The starting design is a 63-residue minibinder that lays two helices against a Fido domain-containing protein from Jiangellaceae.

Target sequence: MTVYLSLVDVLAVAEEILDRPAEVRDLGLLDSAVHRPQASMFDADAYPDVPTKAAAVLESLARNHPLIDGNERLAWAATPVVLLENGLSLLDVDQIVAYDFMIEVAEGKLELAEMAAWLAENVTPLD

Starting design: DEKRRRLFAAFGYFFEKQLKGKLTSETLRRFQELAKRLMKAETEEELEEIEEEIEELIEEVEE

Structure prediction before any mutation:
């Protein structure tokens, strides 16, 4: 069964990385980002696997800017957390590789499918 | 269950530090072990133990 982040969960992640309550610019965009993985299209799951669901969260947080500050920090922190809750770990990924990936995300150079492919290639089972 | 989710949210701290190159191999190993234990935890007492270890690990990283 897939585990999804709630609005409360993502705010908790933000508080942990910012060491203060997050300053939210648009709560609707934040809520939309956490619910996007559950979207359906043509009566089917729009994001059918965990890496693609995680990519939907990553893209929304990094590009729609729901917070006043810290959107990219939150995007990277929350994305591996949702993967981890689903038994997939990004802990073994090389720091430089992960950093370069996030630069490409922030620059708008990657489509959702490319983000999902990167995540799928870099996760390992938490076992 | 609510405490489990809160503890998973705390792992966001470690992922951010990982991206900044601020974690040692030993810290990453301990983080991974804590994540496995959190997935398997069934009692409030287990969650409290994990919480304490997460807090200790955060303090070590900040030093």
């Amino acid at each position: 069964m897939t585990v999804y982040l709630s609005l409360v969960d993502v705010l908790a992640v933000a508080e942990e990385i910012l060491d203060r309550p997050a300053e939210v610019r648009d709560l609707g965009l934040l809520d939309s980002a956490v619910h996007r993985p559950q979207a359906s299209m043509f009566d089917a799951d729009a994001y059918p696997d965990v890496p693609t669901k995680a990519a939907a969260v990553l893209e929304s947080l990094a590009r729609n800017h729901p917070l006043i500050d810290g959107n990219e920090r939150l995007a990277w922190a929350a994305t591996p957390v949702v993967l981890l809750e689903n038994g997939l770990s990004l802990l073994d990924v090389d720091q430089i590789v992960a950093y370069d990936f996030m630069i490409e995300v922030a620059e708008g150079k990657l489509e959702l499918a490319e983000m999902a492919a990167w995540l799928a290639e870099n996760v390992t089972p938490l076992d | 269950d609510e405490k489990r989710r809160r503890l998973f949210a705390a792992f966001g701290y470690f992922f951010e530090k990982q991206l900044k190159g601020k974690l040692t191999s030993e810290t990453l190993r301990r983080f991974q072990e804590l994540a496995k234990r959190l997935m398997k935890a069934e009692t409030e007492e287990e969650l409290e133990e994990i919480e304490e270890e997460i807090e200790e690990l955060i303090e070590e990283v900040e030093e």

The binder's first helix makes most of the contacts. Its Phe15 and Leu19 rest on nonpolar surface around target Trp76, while its Arg5 and Glu16 form salt bridges with target Asp9 and Arg73. The second helix leans on target Leu84, Leu91 and Leu126.

All structures and binding changes here come from a computational model, not from measurement. Every mutation is in the binder, and each variant is built on and compared with the incumbent, the best design up to that point.

Binder Ala9, in the first helix, touches target Ala12 and Val13. How does A9R compare with the starting design in affinity?

Prediction: It falls short. The new arginine touches target Val13 and pairs with target Asp9, but binder Arg5 loses its own bridge to that aspartate. The two arginines probably compete for one partner.

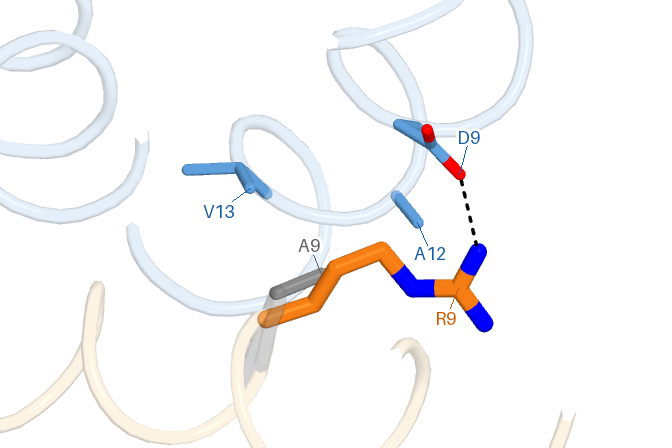
A9R beside target Asp9, Ala12 and Val13, with the old side chain gray, the new one orange and target residues blue. Dashes in these pictures mark polar contacts in a single prediction; the text counts only contacts that most of the models share.

Binder Phe8 lies against target Leu84 and Glu85, Ala9 against target Ala12 and Val13, and Leu19 against target Trp76, Ala98, Tyr99 and Met102. Can F8R+A9I+L19A out-bind the incumbent?

Prediction: No, it falls far short. Binder Arg8 bridges to target Asp9 and Glu85, and Ile9 meets target Ala12 and Glu16, but Ala19 keeps only target Trp76. Lost nonpolar packing may outweigh the new ion pairs, though no single mutation can be blamed.

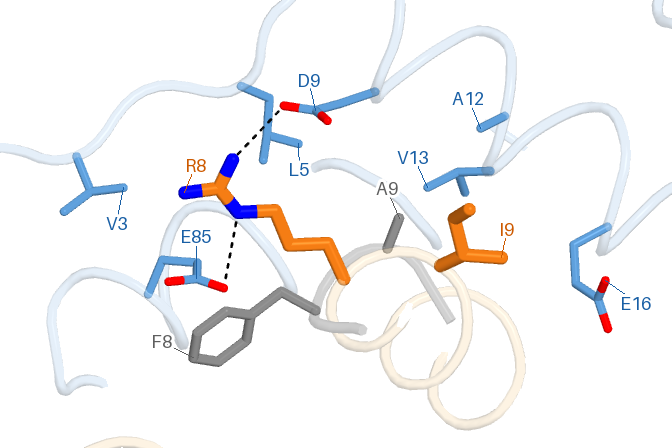
F8R and A9I near target Leu5, Asp9, Ala12, Glu16 and Glu85.

Binder Glu16 touches target Ile17 and pairs with target Arg73. Would E16Y make binding worse or better?

Prediction: Worse. The tyrosine reaches both residues but has no charge to sustain the salt bridge, which is the likely cost. Binder Leu19 also slips off target Met102.

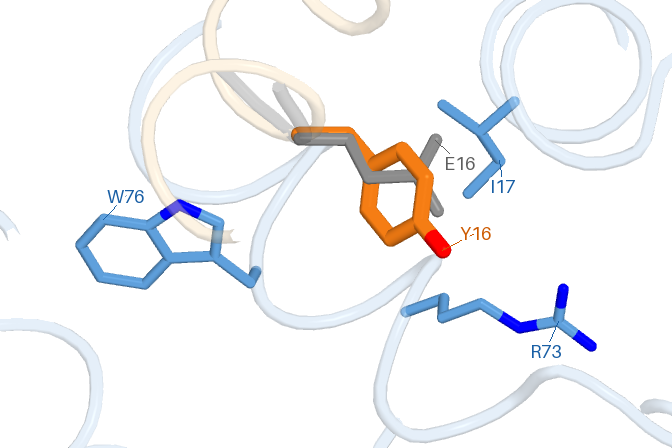
E16Y with target Ile17, Arg73 and Trp76.

Binder Arg5, early in the first helix, pairs with target Asp9. What does R5Y do to the strength of the complex?

Prediction: It weakens it greatly. No reliable binding arrangement emerges, so new contacts cannot be read. The arginine may help to position this end of the helix.

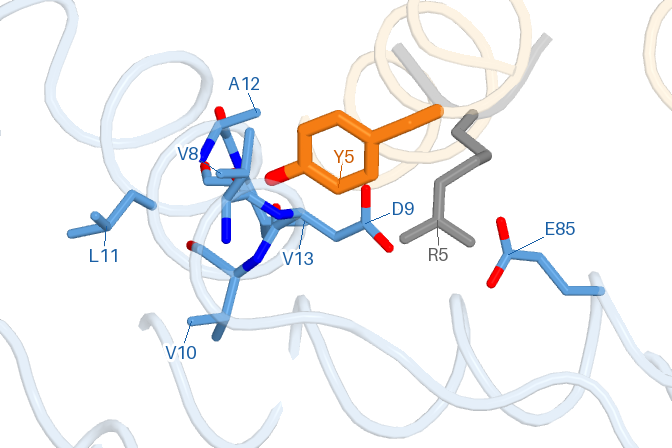
R5Y, laid onto the earlier design's pose, near target Val8, Asp9, Ala12 and Glu85.

What affinity change is expected when R5L puts leucine in place of that same partner of target Asp9?

Prediction: A large decrease, again with no trustworthy placement of the binder. An aromatic and an aliphatic replacement fare alike, suggesting that this acidic patch prefers arginine's charge and reach to nonpolar bulk.

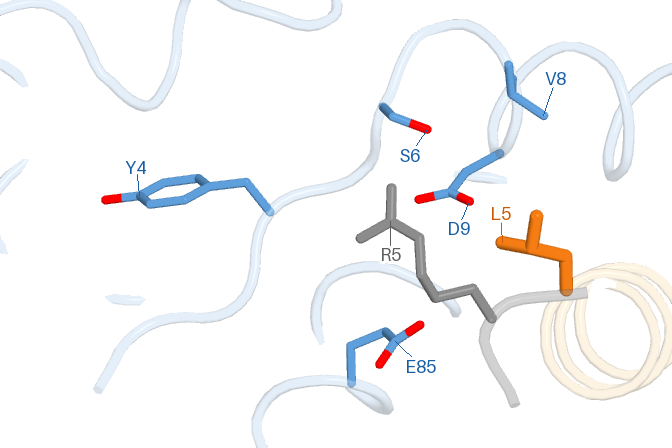
R5L near target Tyr4, Val8, Asp9 and Glu85.

Binder Gln18 hydrogen-bonds to the backbone of target Leu90 and Leu91. Binder Phe31, in the second helix, also touches that Leu91, and Arg5 pairs with target Asp9. What is the net effect of R5Y+Q18D+F31N?

Prediction: A large net loss, with the binder docked differently. Its Tyr5 now sits among target Pro80, Val81 and Leu91 and bonds to the backbone of target Ala77. Its Asp18 bonds to target Tyr99, and Asn31 has no lasting contact. R5Y is heavily penalized alone, so this says little about the other mutations.

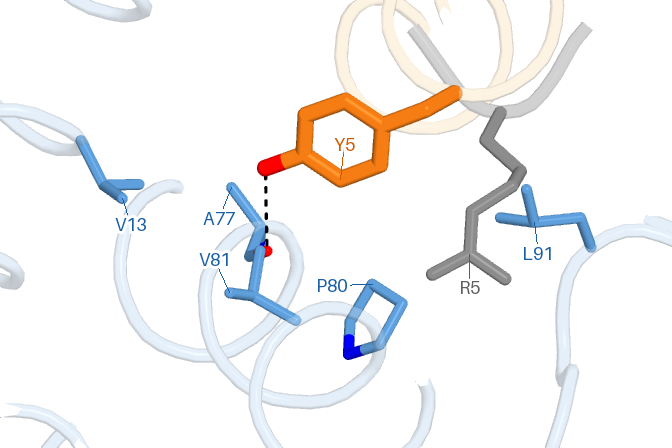
R5Y near target Ala77, Pro80, Val81 and Leu91, with the old binder laid onto the new pose.

Binder Phe15 nestles among target Pro80, Val81, Leu84, Leu90 and Leu91, with a backbone hydrogen bond to target Trp76. How does F15L compare with the incumbent?

Prediction: It falls far short, and the model cannot place it with confidence. Leucine is also hydrophobic, but is probably too small to fill a site suited to a broad, flat ring.

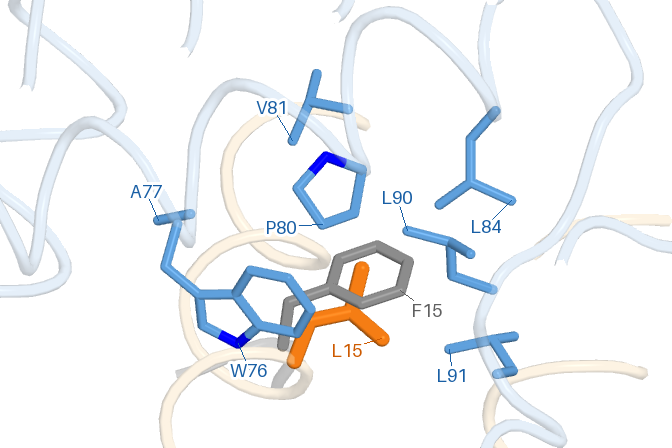
F15L among target Trp76, Pro80, Val81, Leu84, Leu90 and Leu91.

Binder Glu16 sits against target Ile17 and Arg73. Can E16D out-bind the incumbent?

Prediction: Yes, it can, and it becomes the incumbent. Aspartate keeps both the packing and the salt bridge. Binder Met39 gains contact with target Glu85, but it does so with E16Y too, so the contacts do not explain the gain. Perhaps the shorter acid gives up less flexibility on pairing.

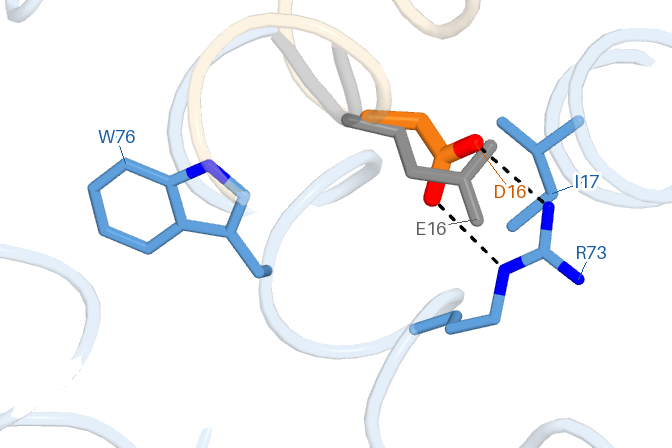
E16D with target Ile17, Arg73 and Trp76.

Binder Leu19 covers target Trp76, Ala98, Tyr99 and Met102, with a backbone hydrogen bond to target Gln95. Would L19S make binding worse or better?

Prediction: Worse. Serine retains only target Trp76. Binder Lys22 and Leu23 pick up backbone bonds to target Gln95, but Gln18 loses its bond to target Leu91. A small polar side chain apparently leaves too much of this hydrophobic patch bare.

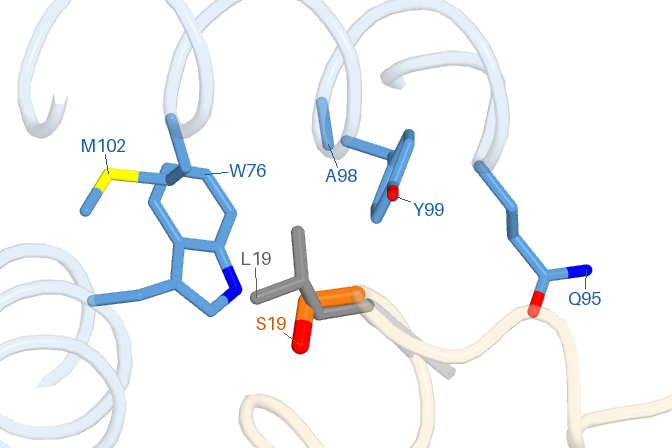
L19S with target Trp76, Gln95, Ala98, Tyr99 and Met102.

Binder Phe11 touches target Leu84, Gly12 only grazes target Val13, Ile17, Ala77 and Val81, and Leu19 fills the patch by target Trp76. What does F11V+G12I+L19E do to the complex?

Prediction: It weakens it, and the binder shifts. Its Val11 meets target Pro80, Val81 and Leu84, and Ile12 meets target Val13, Glu16 and Ile17. Its Glu19 keeps just a hydrogen bond to target Trp76, and Arg4 replaces Arg5 in pairing with target Asp9. Added bulk at position 12 or charge at 19 could be responsible.

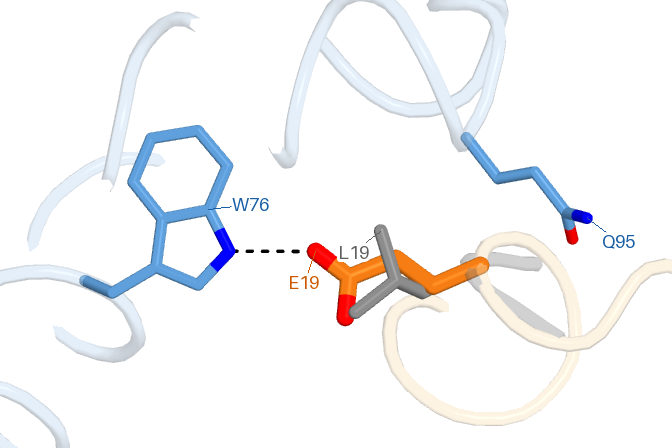
L19E near target Trp76 and Gln95, with the old binder laid onto the new pose.

Binder Phe15 fills the site around target Pro80, Asp16 pairs with target Arg73, and Lys20 lies near that same positive charge. What affinity change is expected for F15Y+D16G+K20N?

Prediction: A large decrease. Binder Tyr15 keeps target Trp76, Pro80 and Leu90 but loses target Val81, Leu84 and Leu91. Binder Gly16 makes no steady contact, and Asn20 just brushes target Gln95. Poorer ring packing, the missing salt bridge and glycine's tendency to loosen helices may all contribute.

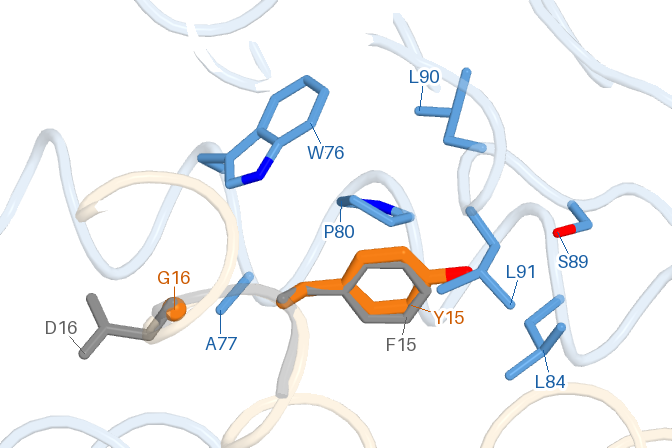
F15Y and D16G near target Trp76, Pro80, Leu84, Leu90 and Leu91.

Binder Lys20 places a positive charge close to target Arg73. What is the net effect of K20A alone?

Prediction: Essentially none, so the incumbent stays. Alanine removes the like-charge pairing and skims target Gln95. The repulsion is probably mild, since a flexible lysine can turn toward water.

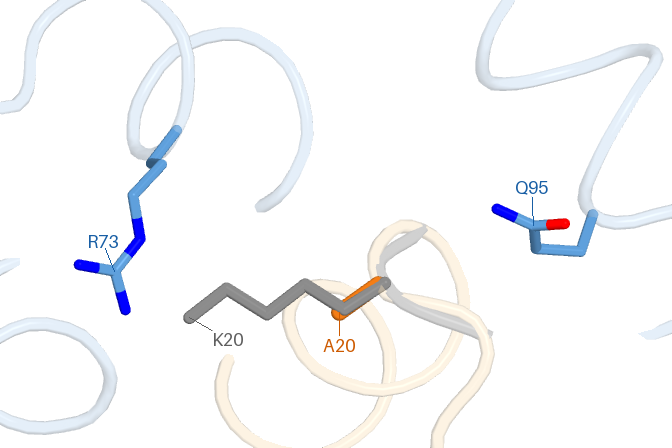
K20A with target Arg73 and Gln95.

Binder Phe31 rests on target Leu91. How does F31A compare with the incumbent?

Prediction: It outperforms it and is carried forward with E16D. Alanine still touches target Leu91, while binder Gln18 gains a hydrogen bond to target Trp76 and binder Gln32 one to target Ser89. Removing the ring may let the helices settle more snugly around the target's loop.

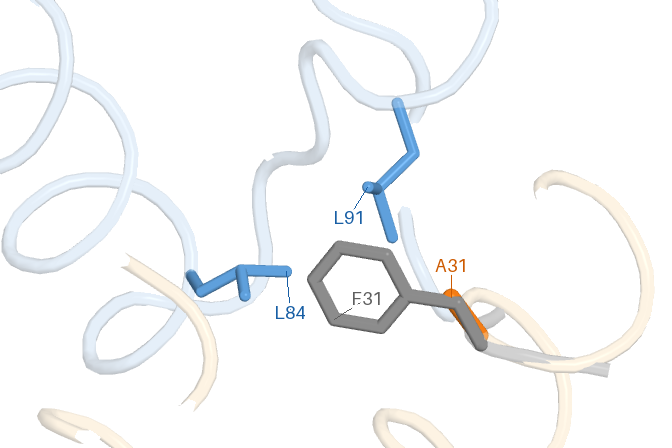
F31A with target Leu84 and Leu91.

Binder Phe8 lies against target Leu84 and Glu85. Can F8R alone out-bind the incumbent?

Prediction: No, it falls short. The arginine bridges to target Glu85 but gives up target Leu84, and binder Arg5 loses a hydrogen bond the incumbent makes to the backbone of target Tyr4. The new ion pair seems not to repay those losses.

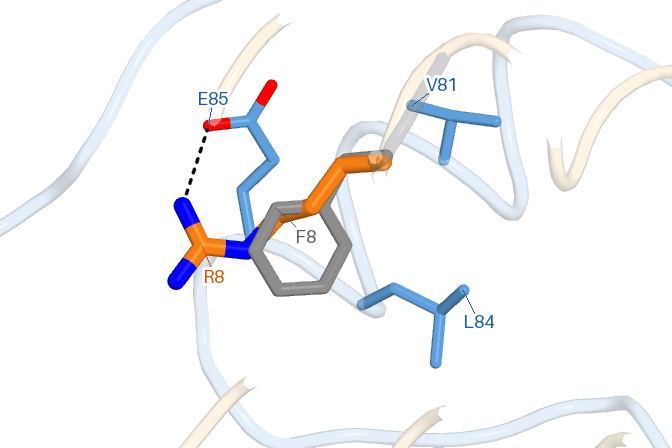
F8R with target Val81, Leu84 and Glu85.

Binder Phe8 still touches target Leu84 and Glu85. In the second helix, Leu28 touches target Leu91, and Met39 touches target Glu85 and Leu126. Would F8R+L28I+M39I make binding worse or better?

Prediction: Better, and all three mutations are kept. Binder Arg8 now lies along target Leu5 and Val81 and bridges to both target Asp9 and Glu85, while binder Arg4 also pairs with that glutamate. Binder Ile28 adds target Asp92, and Ile39 keeps the methionine's partners. Since F8R alone loses ground, the isoleucines probably matter, either directly or by helping to seat the arginine. Neither is tried separately.

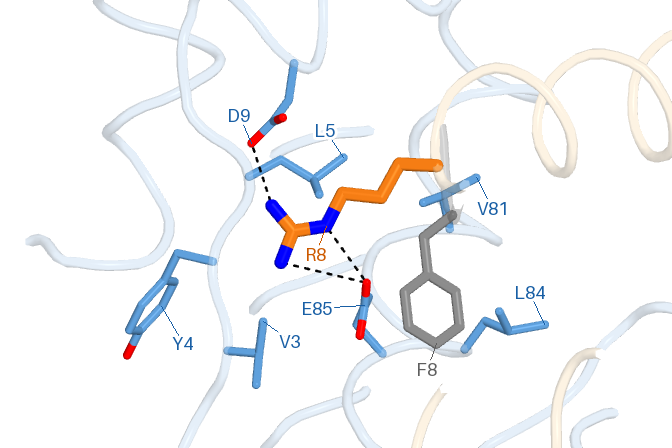
F8R near target Leu5, Asp9, Val81, Leu84 and Glu85.

Binder Ala10 has no steady target contact in the incumbent. What does A10Y do to the complex?

Prediction: Nothing notable, and it is not kept. The tyrosine reaches target Glu16, but a touch at the rim of the interface probably buries little surface.

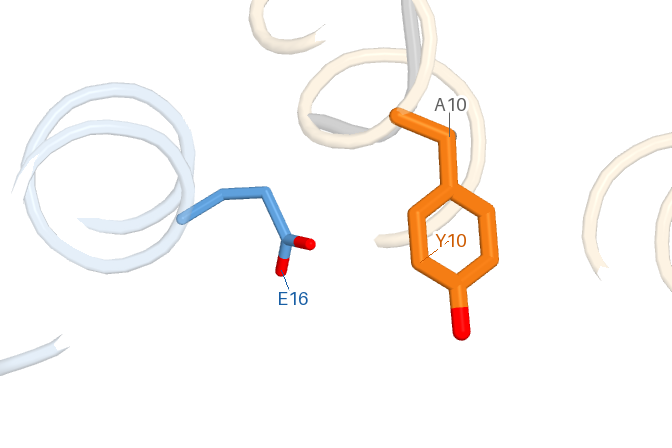
A10Y with target Glu16.

Binder Leu38, in the second helix, lies just within reach of target Leu84 and Glu85. What affinity change is expected for L38Y?

Prediction: None to speak of, so the incumbent stands. The tyrosine contacts both and hydrogen-bonds to the glutamate. Meanwhile, binder Arg4 and Arg5 lose their bridges to target Glu85 and Asp9, so gains and losses may cancel.

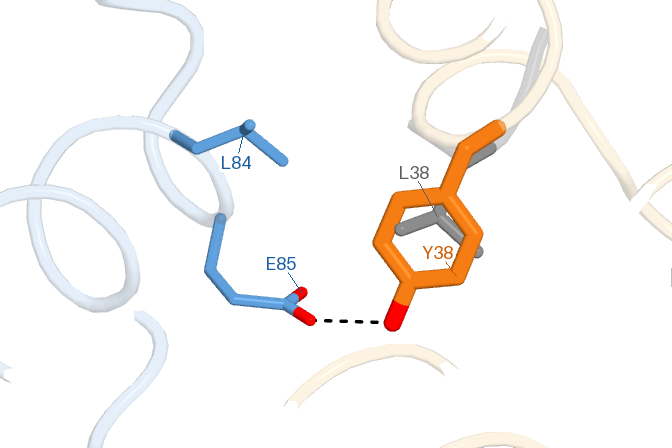
L38Y with target Leu84 and Glu85.

The best design overall carries F8R+E16D+L28I+F31A+M39I. It has a confidently modelled interface and is predicted to bind far better than the start.

Final design: DEKRRRLRAAFGYFFDKQLKGKLTSETIRRAQELAKRLIKAETEEELEEIEEEIEELIEEVEE

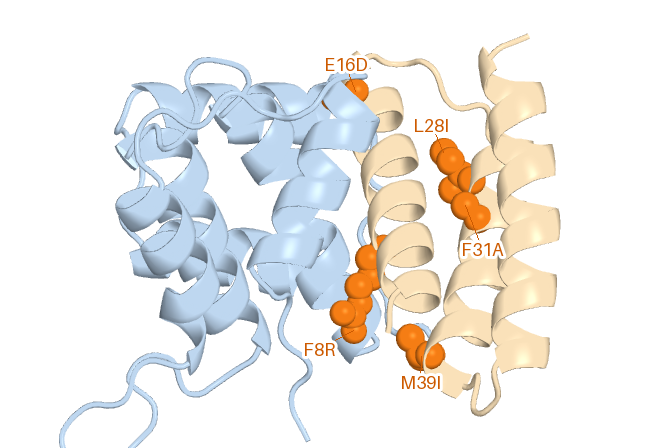
The whole final complex, with the target pale blue, the binder pale orange and side chains that differ from the start as orange spheres.

For this target, the predictions favor a hydrophobic center flanked by complementary charges. The center wants phenylalanine at binder position 15, against target Pro80, Val81 and Leu84, and a substantial nonpolar residue such as leucine at 19, against target Trp76 and Tyr99. Between them, binder Gln18 bonds to the target's loop backbone. On one flank, target Arg73 prefers an acid at binder position 16, with aspartate ahead of glutamate. On the other, the acidic patch around target Asp9 and Glu85 favors arginine at binder position 5. Arginine at 8 is favored only together with isoleucines at 28 and 39. Facing target Leu91, alanine suits binder position 31 better than phenylalanine.

The predictions argue against neutral, hydrophobic replacements for binder Arg5, a competing arginine at 9, a smaller side chain at 15, loss of the acid at 16, and a small or polar residue at 19. Tyrosine at 10 or 38 adds contacts without predicted benefit, and removing the charge at 20 makes little difference.